The target was a DUF5753 domain-containing protein from Streptomyces, possibly a single domain of it. Its site combined a hydrophobic patch on a set of strands with arginines on the neighboring helix, loops and strand.

Target sequence: EEARAAGIHKYENHLIPGLLQTPDYVQAVLRCAVPSLEEDEIEAAVTARLARQQVFHRRPRPHVTFVLERVLLARPLGGRTVLKTNLEHLLMVGQLPNVEIQVMLEDRETHAGVDGPFVLLETAKRERQLVYVEGQGGRYFLSEQPEVGEVFARYGTLRAQALSPEDSARLIEQVAREL

Starting minibinder, 66 residues: MKRKFKLLDLGTLSPEDKEAIFGSENVKGPKDIKLKDKEDLDLFEIMLIVIGMDKGAEYIRKVREQ

The two are predicted to dock like this:
Amino acid sequence: EEARAAGIHKYENHLIPGLLQTPDYVQAVLRCAVPSLEEDEIEAAVTARLARQQVFHRRPRPHVTFVLERVLLARPLGGRTVLKTNLEHLLMVGQLPNVEIQVMLEDRETHAGVDGPFVLLETAKRERQLVYVEGQGGRYFLSEQPEVGEVFARYGTLRAQALSPEDSARLIEQVAREL
Amino acid sequence: MKRKFKLLDLGTLSPEDKEAIFGSENVKGPKDIKLKDKEDLDLFEIMLIVIGMDKGAEYIRKVREQ
């Protein structure tokens, strides 16, 4: 168990990340599927997606960070109440000592995330790294340099451009209050 | 099952491995990803969990436990 994920990092620009979704939000996302899912398929998928959130509690606990585009906080998928409940959940998860949630404002003139969302994993001492990218060219995994290093550097820039975790929590709280 | 070791040996996913891990998802696997030991498989399993590929995560977990 030496090569365990010590860092999990996600940049997201479309939907609240699955690791942060409440049951009603998960259901709302799944009901948007084309072709439509059967009710038993939706129920099973909701259960599976919620079970994945146990990653926050694996031993040793990973450091988990998110950079979320502000626009996804305003998209009322499943309705305003569903969104509001999930925003309140973000505030709760963001209080965990191993979790940081940051929001990227849409009014920046430059943006390191224009190439699309991605996920980064790394082990302690960065002995192993893995990247998953969604972009114009499709979905793919990266495990070799220089591509891995380039995505990690891009994430560092996104973190620097985003609101602090504290300011992000204030913004999320304000948006939730207005729903 | 002889095909489980192809993922460990090649670093390039076969069509059967792609189906088992990704199902119908259109994922362009990295040609040079190498899953040589249990630590690599652990990391890949966690990635599949994070991105929501549950059947793939299960498949990788079973390979790792052999």

All structures and effects on binding were computed by a predictive model, not measured.

In the starting design, the binder's second helix laid Leu43, Phe44, Ile46, Met47, Val50 and Ile51 across a surface that included target Val119, Leu121, Leu130, Tyr132 and Phe141. The preceding binder loop also covered Phe141, while acidic binder residues paired with target Arg4, Arg52 and Arg128. Each variant was made from the best design so far, called the reference, and compared with it. All substitutions were in the binder.

The thing to know about Gly11 to Asp is that it left the predicted interaction about the same. Neither residue made steady contact with the target from this loop position. Elsewhere, binder Asp42 gained a salt bridge to target Arg58 and binder Asp54 lost its bridge to target Arg52. The starting design remained the reference.

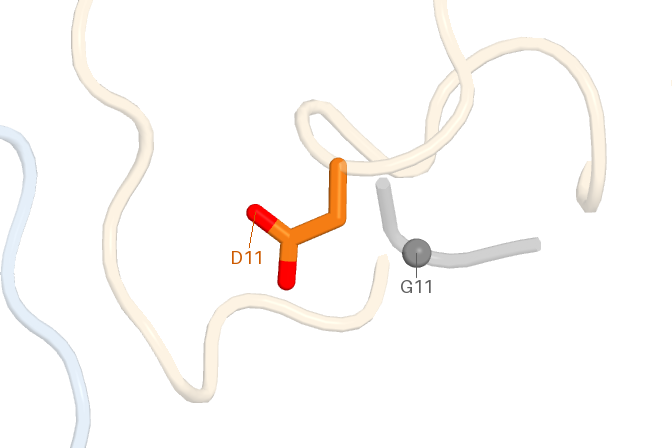
Gly11 to Asp, with no target residue close enough to draw; close-ups show the old side chain in gray, the new in orange and any target residues in blue. Throughout, dashed lines are the polar contacts of just the one model drawn; the text counts only contacts that most of the models share.

The model estimated that Ile46 to Glu, in the second helix, did not appreciably change binding. Isoleucine had rested against target Ala5, Arg58 and Leu121. Glutamate still touched Ala5 and Leu121, hydrogen-bonded to the Ala5 backbone and formed a salt bridge with Arg58. Binder Val50, however, lost target Leu19 and Val119, so polar gains may have been offset by poorer hydrophobic packing. Ile46 stayed.

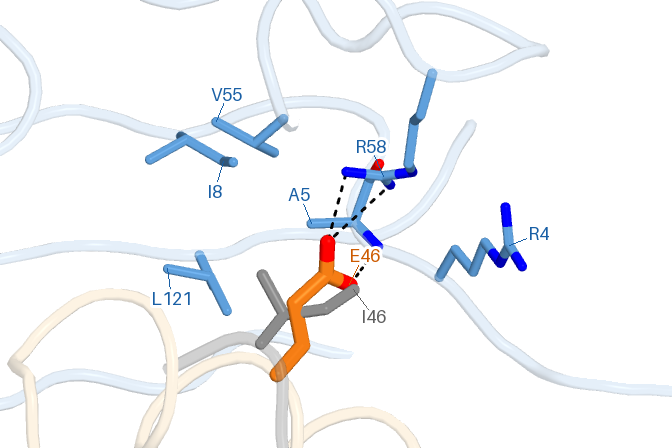
Ile46 to Glu, among target residues including Ala5, Arg58 and Leu121.

For Ser24 to Lys, the prediction was essentially no effect. This loop position had no lasting target contact with either side chain, and the substitution was not kept.

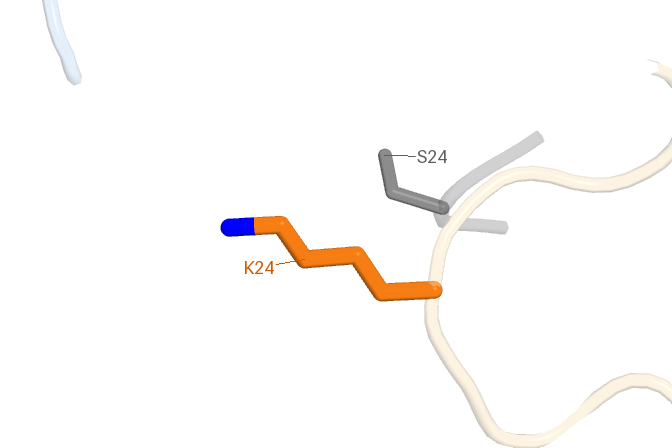
Ser24 to Lys, with no target residue near enough to show.

Thr12 to Lys, Pro30 to Ala and Asp40 to Glu were evaluated together, and the result was a tighter predicted binder than the reference. Loop position 12 had no steady target contact, and Ala30 touched target Phe141 as proline had. In the second helix, the longer Glu40 kept the salt bridge to target Arg128 and also lay against that residue. Binder Lys28 gained contact with target Tyr140 and a backbone hydrogen bond to Phe141, although binder Leu43 and Ile46 lost some packing. This comparison alone could not apportion credit, and all three substitutions entered the new reference.

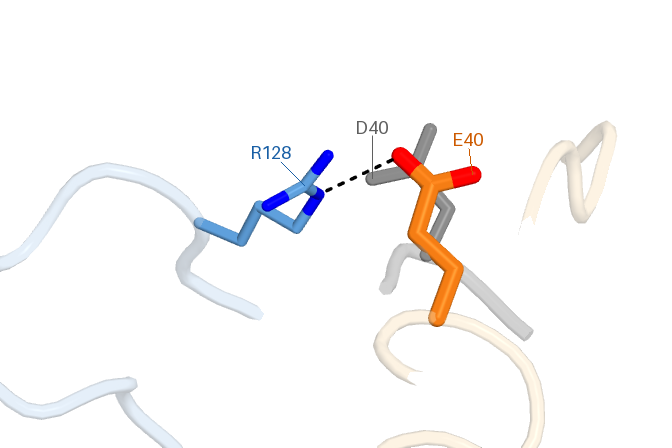
Asp40 to Glu, beside target Arg128.

The variant combining Asp42 to Asn, Met47 to Tyr and Asp54 to Val looked like a large step backward in the prediction. The model could not place it reliably, so its contacts were unknown. Met47 had sat among target Val119, Leu121, Leu130, Val131 and Tyr132, where a rigid ring might fit less well than flexible methionine. The other substitutions removed acids near target Arg58 and Arg52. Any of the three could have been responsible, and none was kept.

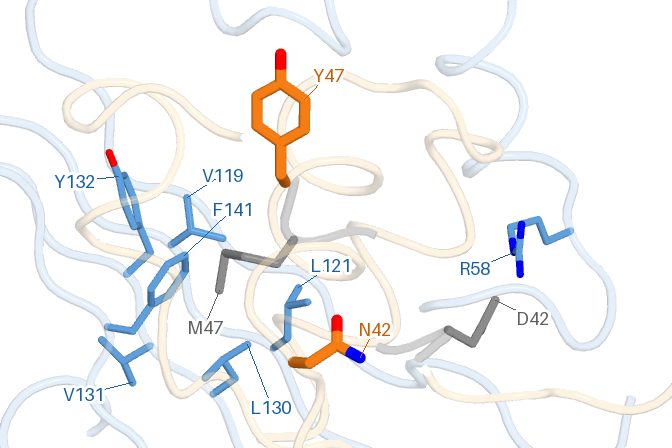
Met47 to Tyr and Asp42 to Asn, overlaid on the reference pose, with target residues including Arg58, Leu121, Leu130 and Tyr132.

Together, Lys2 to Asp, Phe44 to Tyr and Arg61 to Phe greatly weakened the predicted interaction, leaving no trustworthy binding arrangement. Of the original residues, only Phe44 had steadily touched the target, at Leu130 and Phe141. Burying a hydroxyl there could have been costly, but its effect could not be separated from the other substitutions. The reference stood.

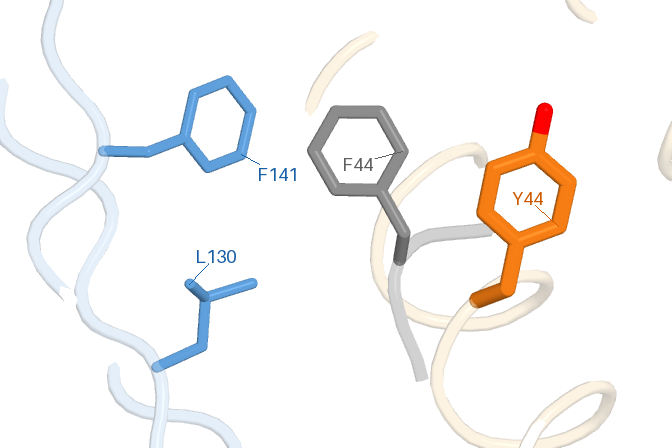
Phe44 to Tyr, with target Leu130 and Phe141.

The model estimated that Ala30 to Pro, a return to the starting residue, diminished binding. Both residues touched target Phe141, so that contact did not explain the difference. Elsewhere, binder Leu43 regained target Leu130 while binder Glu39 lost target Thr123. Proline's constrained backbone may have suited the loop less well. This reversal isolated a benefit of Ala30, which was retained.

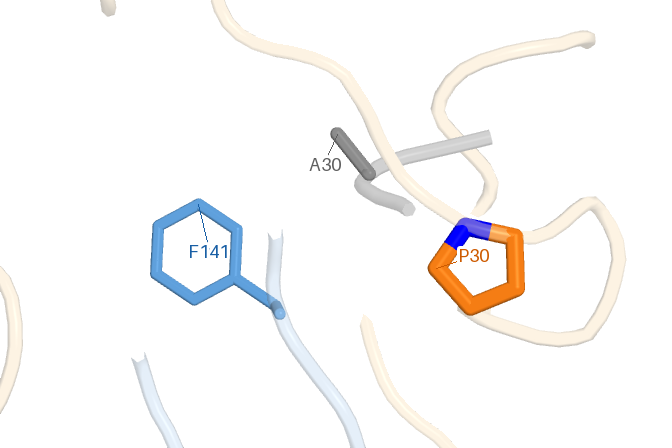
Ala30 to Pro, superimposed beside target Phe141.

The computed verdict on Asp42 to Gln, Ala57 to Trp and Glu58 to Tyr was strongly unfavorable. The binder shifted, and Gln42 touched target Ala3 instead of pairing with target Arg58. In the third helix, Trp57 only grazed target Leu30 and Arg49, and Tyr58 found no steady partner. The binder's loop also lost the Glu25 salt bridge to target Arg139 and the Lys28 backbone bond to target Phe141. Lost charge, added bulk or both may have moved the binder, and the variant was dropped.

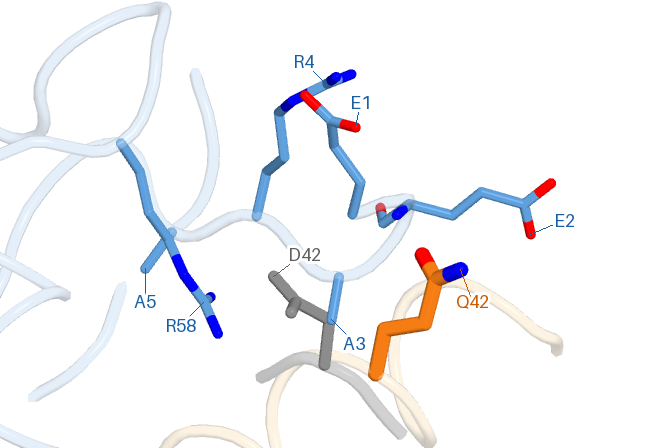
Asp42 to Gln, with target Glu1 through Ala5 and Arg58.

When Lys2 to Ile was evaluated, the result was predicted to bind about as tightly as the reference. Neither side chain engaged the target from this spot near the binder's amino terminus, and lysine stayed.

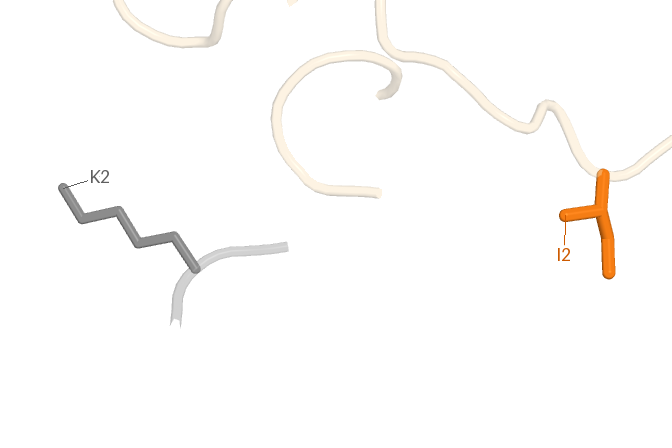
Lys2 to Ile, superimposed, with no target residue within drawing range.

Met53 to Leu looked like a step backward for modelled binding. From the loop after the second helix, methionine had brushed target Tyr132 and Arg139, whereas leucine brushed only Arg139. The branched side chain may have lacked the reach, though such light contacts offered only a tentative explanation. Met53 was retained.

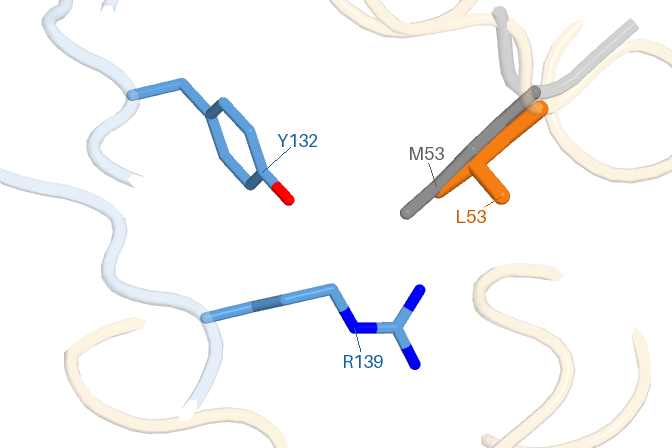
Met53 to Leu, near target Tyr132 and Arg139.

The main point about Ala57 to Tyr is that it weakened the predicted interaction. Neither residue held a steady target contact, but binder Asp42 lost its salt bridge to target Arg58, while binder Leu43 picked up target Gln129. A bulky ring on the third helix may have disturbed the interface indirectly. Alanine stayed.

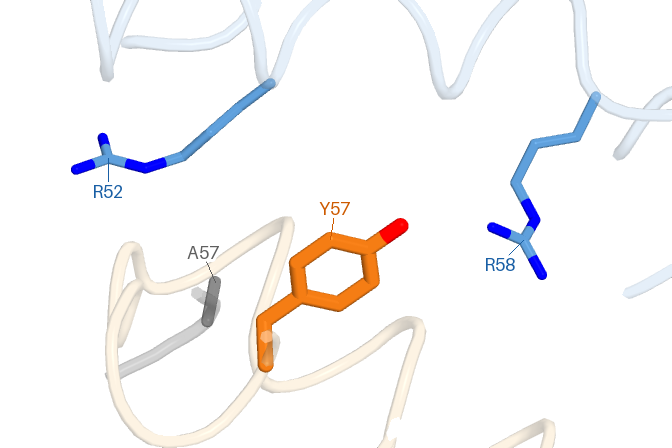
Ala57 to Tyr, with target Arg52 and Arg58.

By the model's estimate, Arg61 to Ile sharply diminished binding, and the variant could not be positioned with confidence. Arg61, in the third helix, had no steady target partner, so the contacts did not explain the loss. It may have supported the binder's own fold, which would also fit the earlier variant containing Phe61. Arginine was kept.

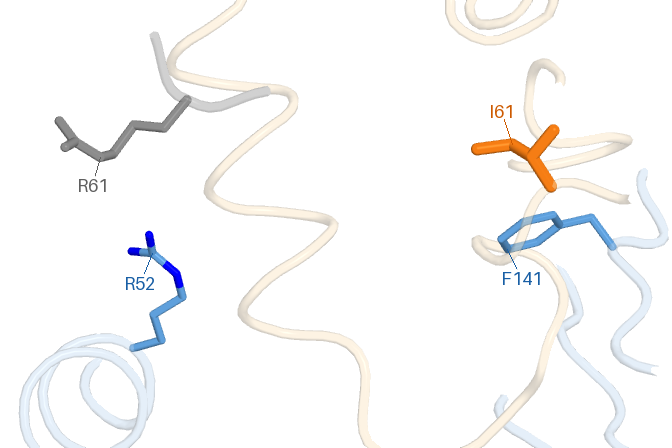
Arg61 to Ile, overlaid on the reference pose, with target Arg52 and Phe141.

For Glu39 to Thr, Asp42 to Trp and Leu48 to Trp, all in the second helix, the prediction was highly unfavorable. Glu39 had touched target Thr123, Asp42 had paired with target Arg58, and Leu48 had skimmed target Phe141. No reliable complex emerged to show what replaced those contacts. Crowding by two tryptophans and loss of negative charge were both plausible causes, and the reference was unchanged.

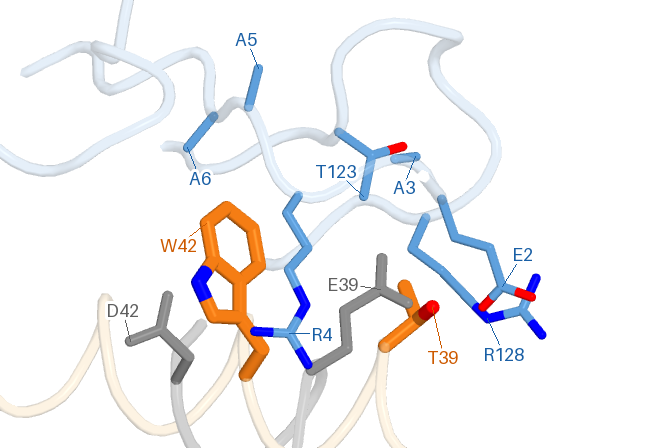
Glu39 to Thr and Asp42 to Trp, with target Glu2 through Ala6, Thr123 and Arg128.

Evaluating Val27 to Ile gave a tighter predicted binder than the reference. From the loop, valine had contacted target Arg139 and Phe141. Isoleucine kept both and also reached target Tyr132 and Tyr140, suggesting that its extra carbon filled space against this aromatic surface. The variant became the reference.

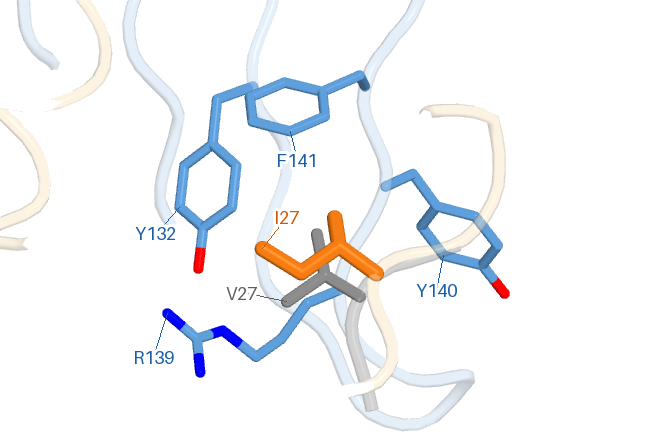
Val27 to Ile, with target Tyr132, Arg139, Tyr140 and Phe141.

Lys31 to Glu looked like an improvement in predicted binding. Neither loop residue made steady target contact, so the effect appeared indirect. Binder Lys34 gained a backbone hydrogen bond to target Arg128, and binder Glu45 a salt bridge to target Arg58, while contacts with target Ala3, Ala5 and Gly137 lapsed. A more negative binder may have suited the arginine-rich site. Glu31 was carried forward.

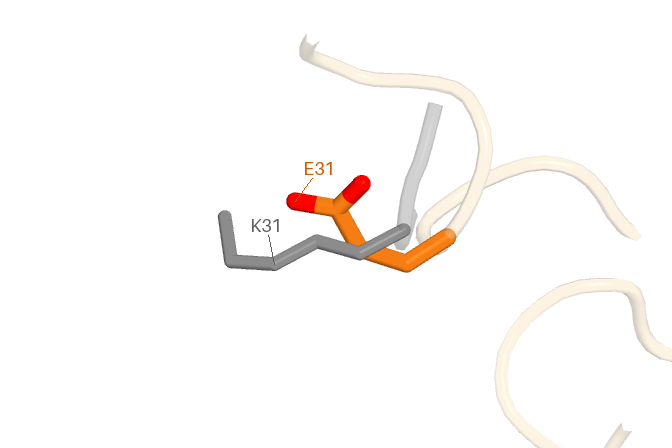
Lys31 to Glu, with no target residue close enough to appear.

What mattered about Glu45 to Leu was that it weakened the computed interaction. Glutamate had reached from the second helix to pair with target Arg58, whereas leucine found no steady partner. Binder Lys34 also lost its bond to target Arg128, and binder Met47 its contact with target Phe141. New salt bridges from binder Asp37 and Glu39 to target Arg128 apparently did not compensate, and Glu45 stayed.

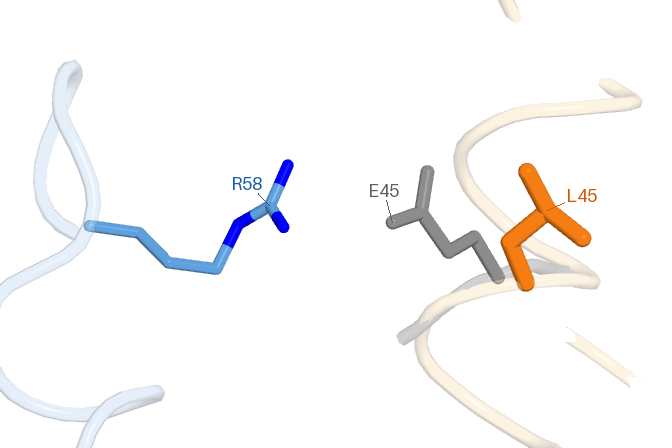
Glu45 to Leu, beside target Arg58.

The best design overall carried Thr12 to Lys, Val27 to Ile, Pro30 to Ala, Lys31 to Glu and Asp40 to Glu. It was predicted to bind far better than the start, with a confidently modelled interface.

Final sequence: MKRKFKLLDLGKLSPEDKEAIFGSENIKGAEDIKLKDKEELDLFEIMLIVIGMDKGAEYIRKVREQ

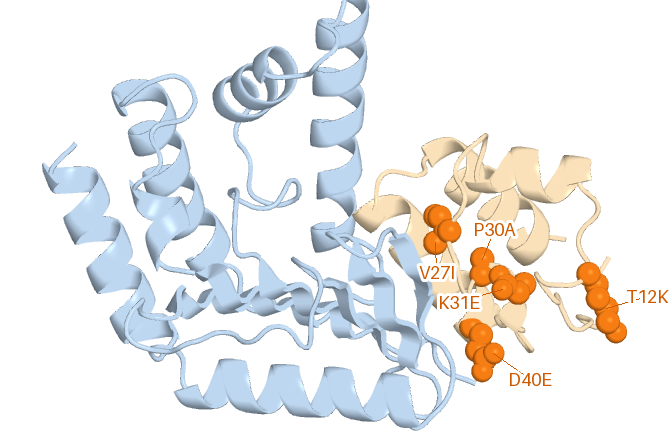
The final complex, with the target in pale blue, the binder in pale orange and side chains that differ from the start as orange spheres.

The predictions favored a hydrophobic helix face, with binder Leu43, Phe44, Ile46, Met47, Val50 and Ile51 covering the target's strands, although position 46 also accepted glutamate. Beside it, they favored a loop whose Lys28 backbone paired with target Arg139 and Phe141, with isoleucine over valine at binder position 27 and alanine over proline at 30.

Around that core, the favored design met target arginines with acids: binder Glu25 with Arg139, Glu40 with Arg128, Asp42 and Glu45 with Arg58, and Asp54 with Arg52. Of these acids, only Glu45 was tested alone, while Glu31 helped without a direct partner. The predictions argued against Leu45, Leu53, Tyr57 and especially Ile61 in the binder, so positions with little target contact were not always free to change. Every variant that replaced binder Asp42 or put new aromatic side chains on the second helix was predicted to be far worse, but each carried several substitutions, leaving the individual causes open.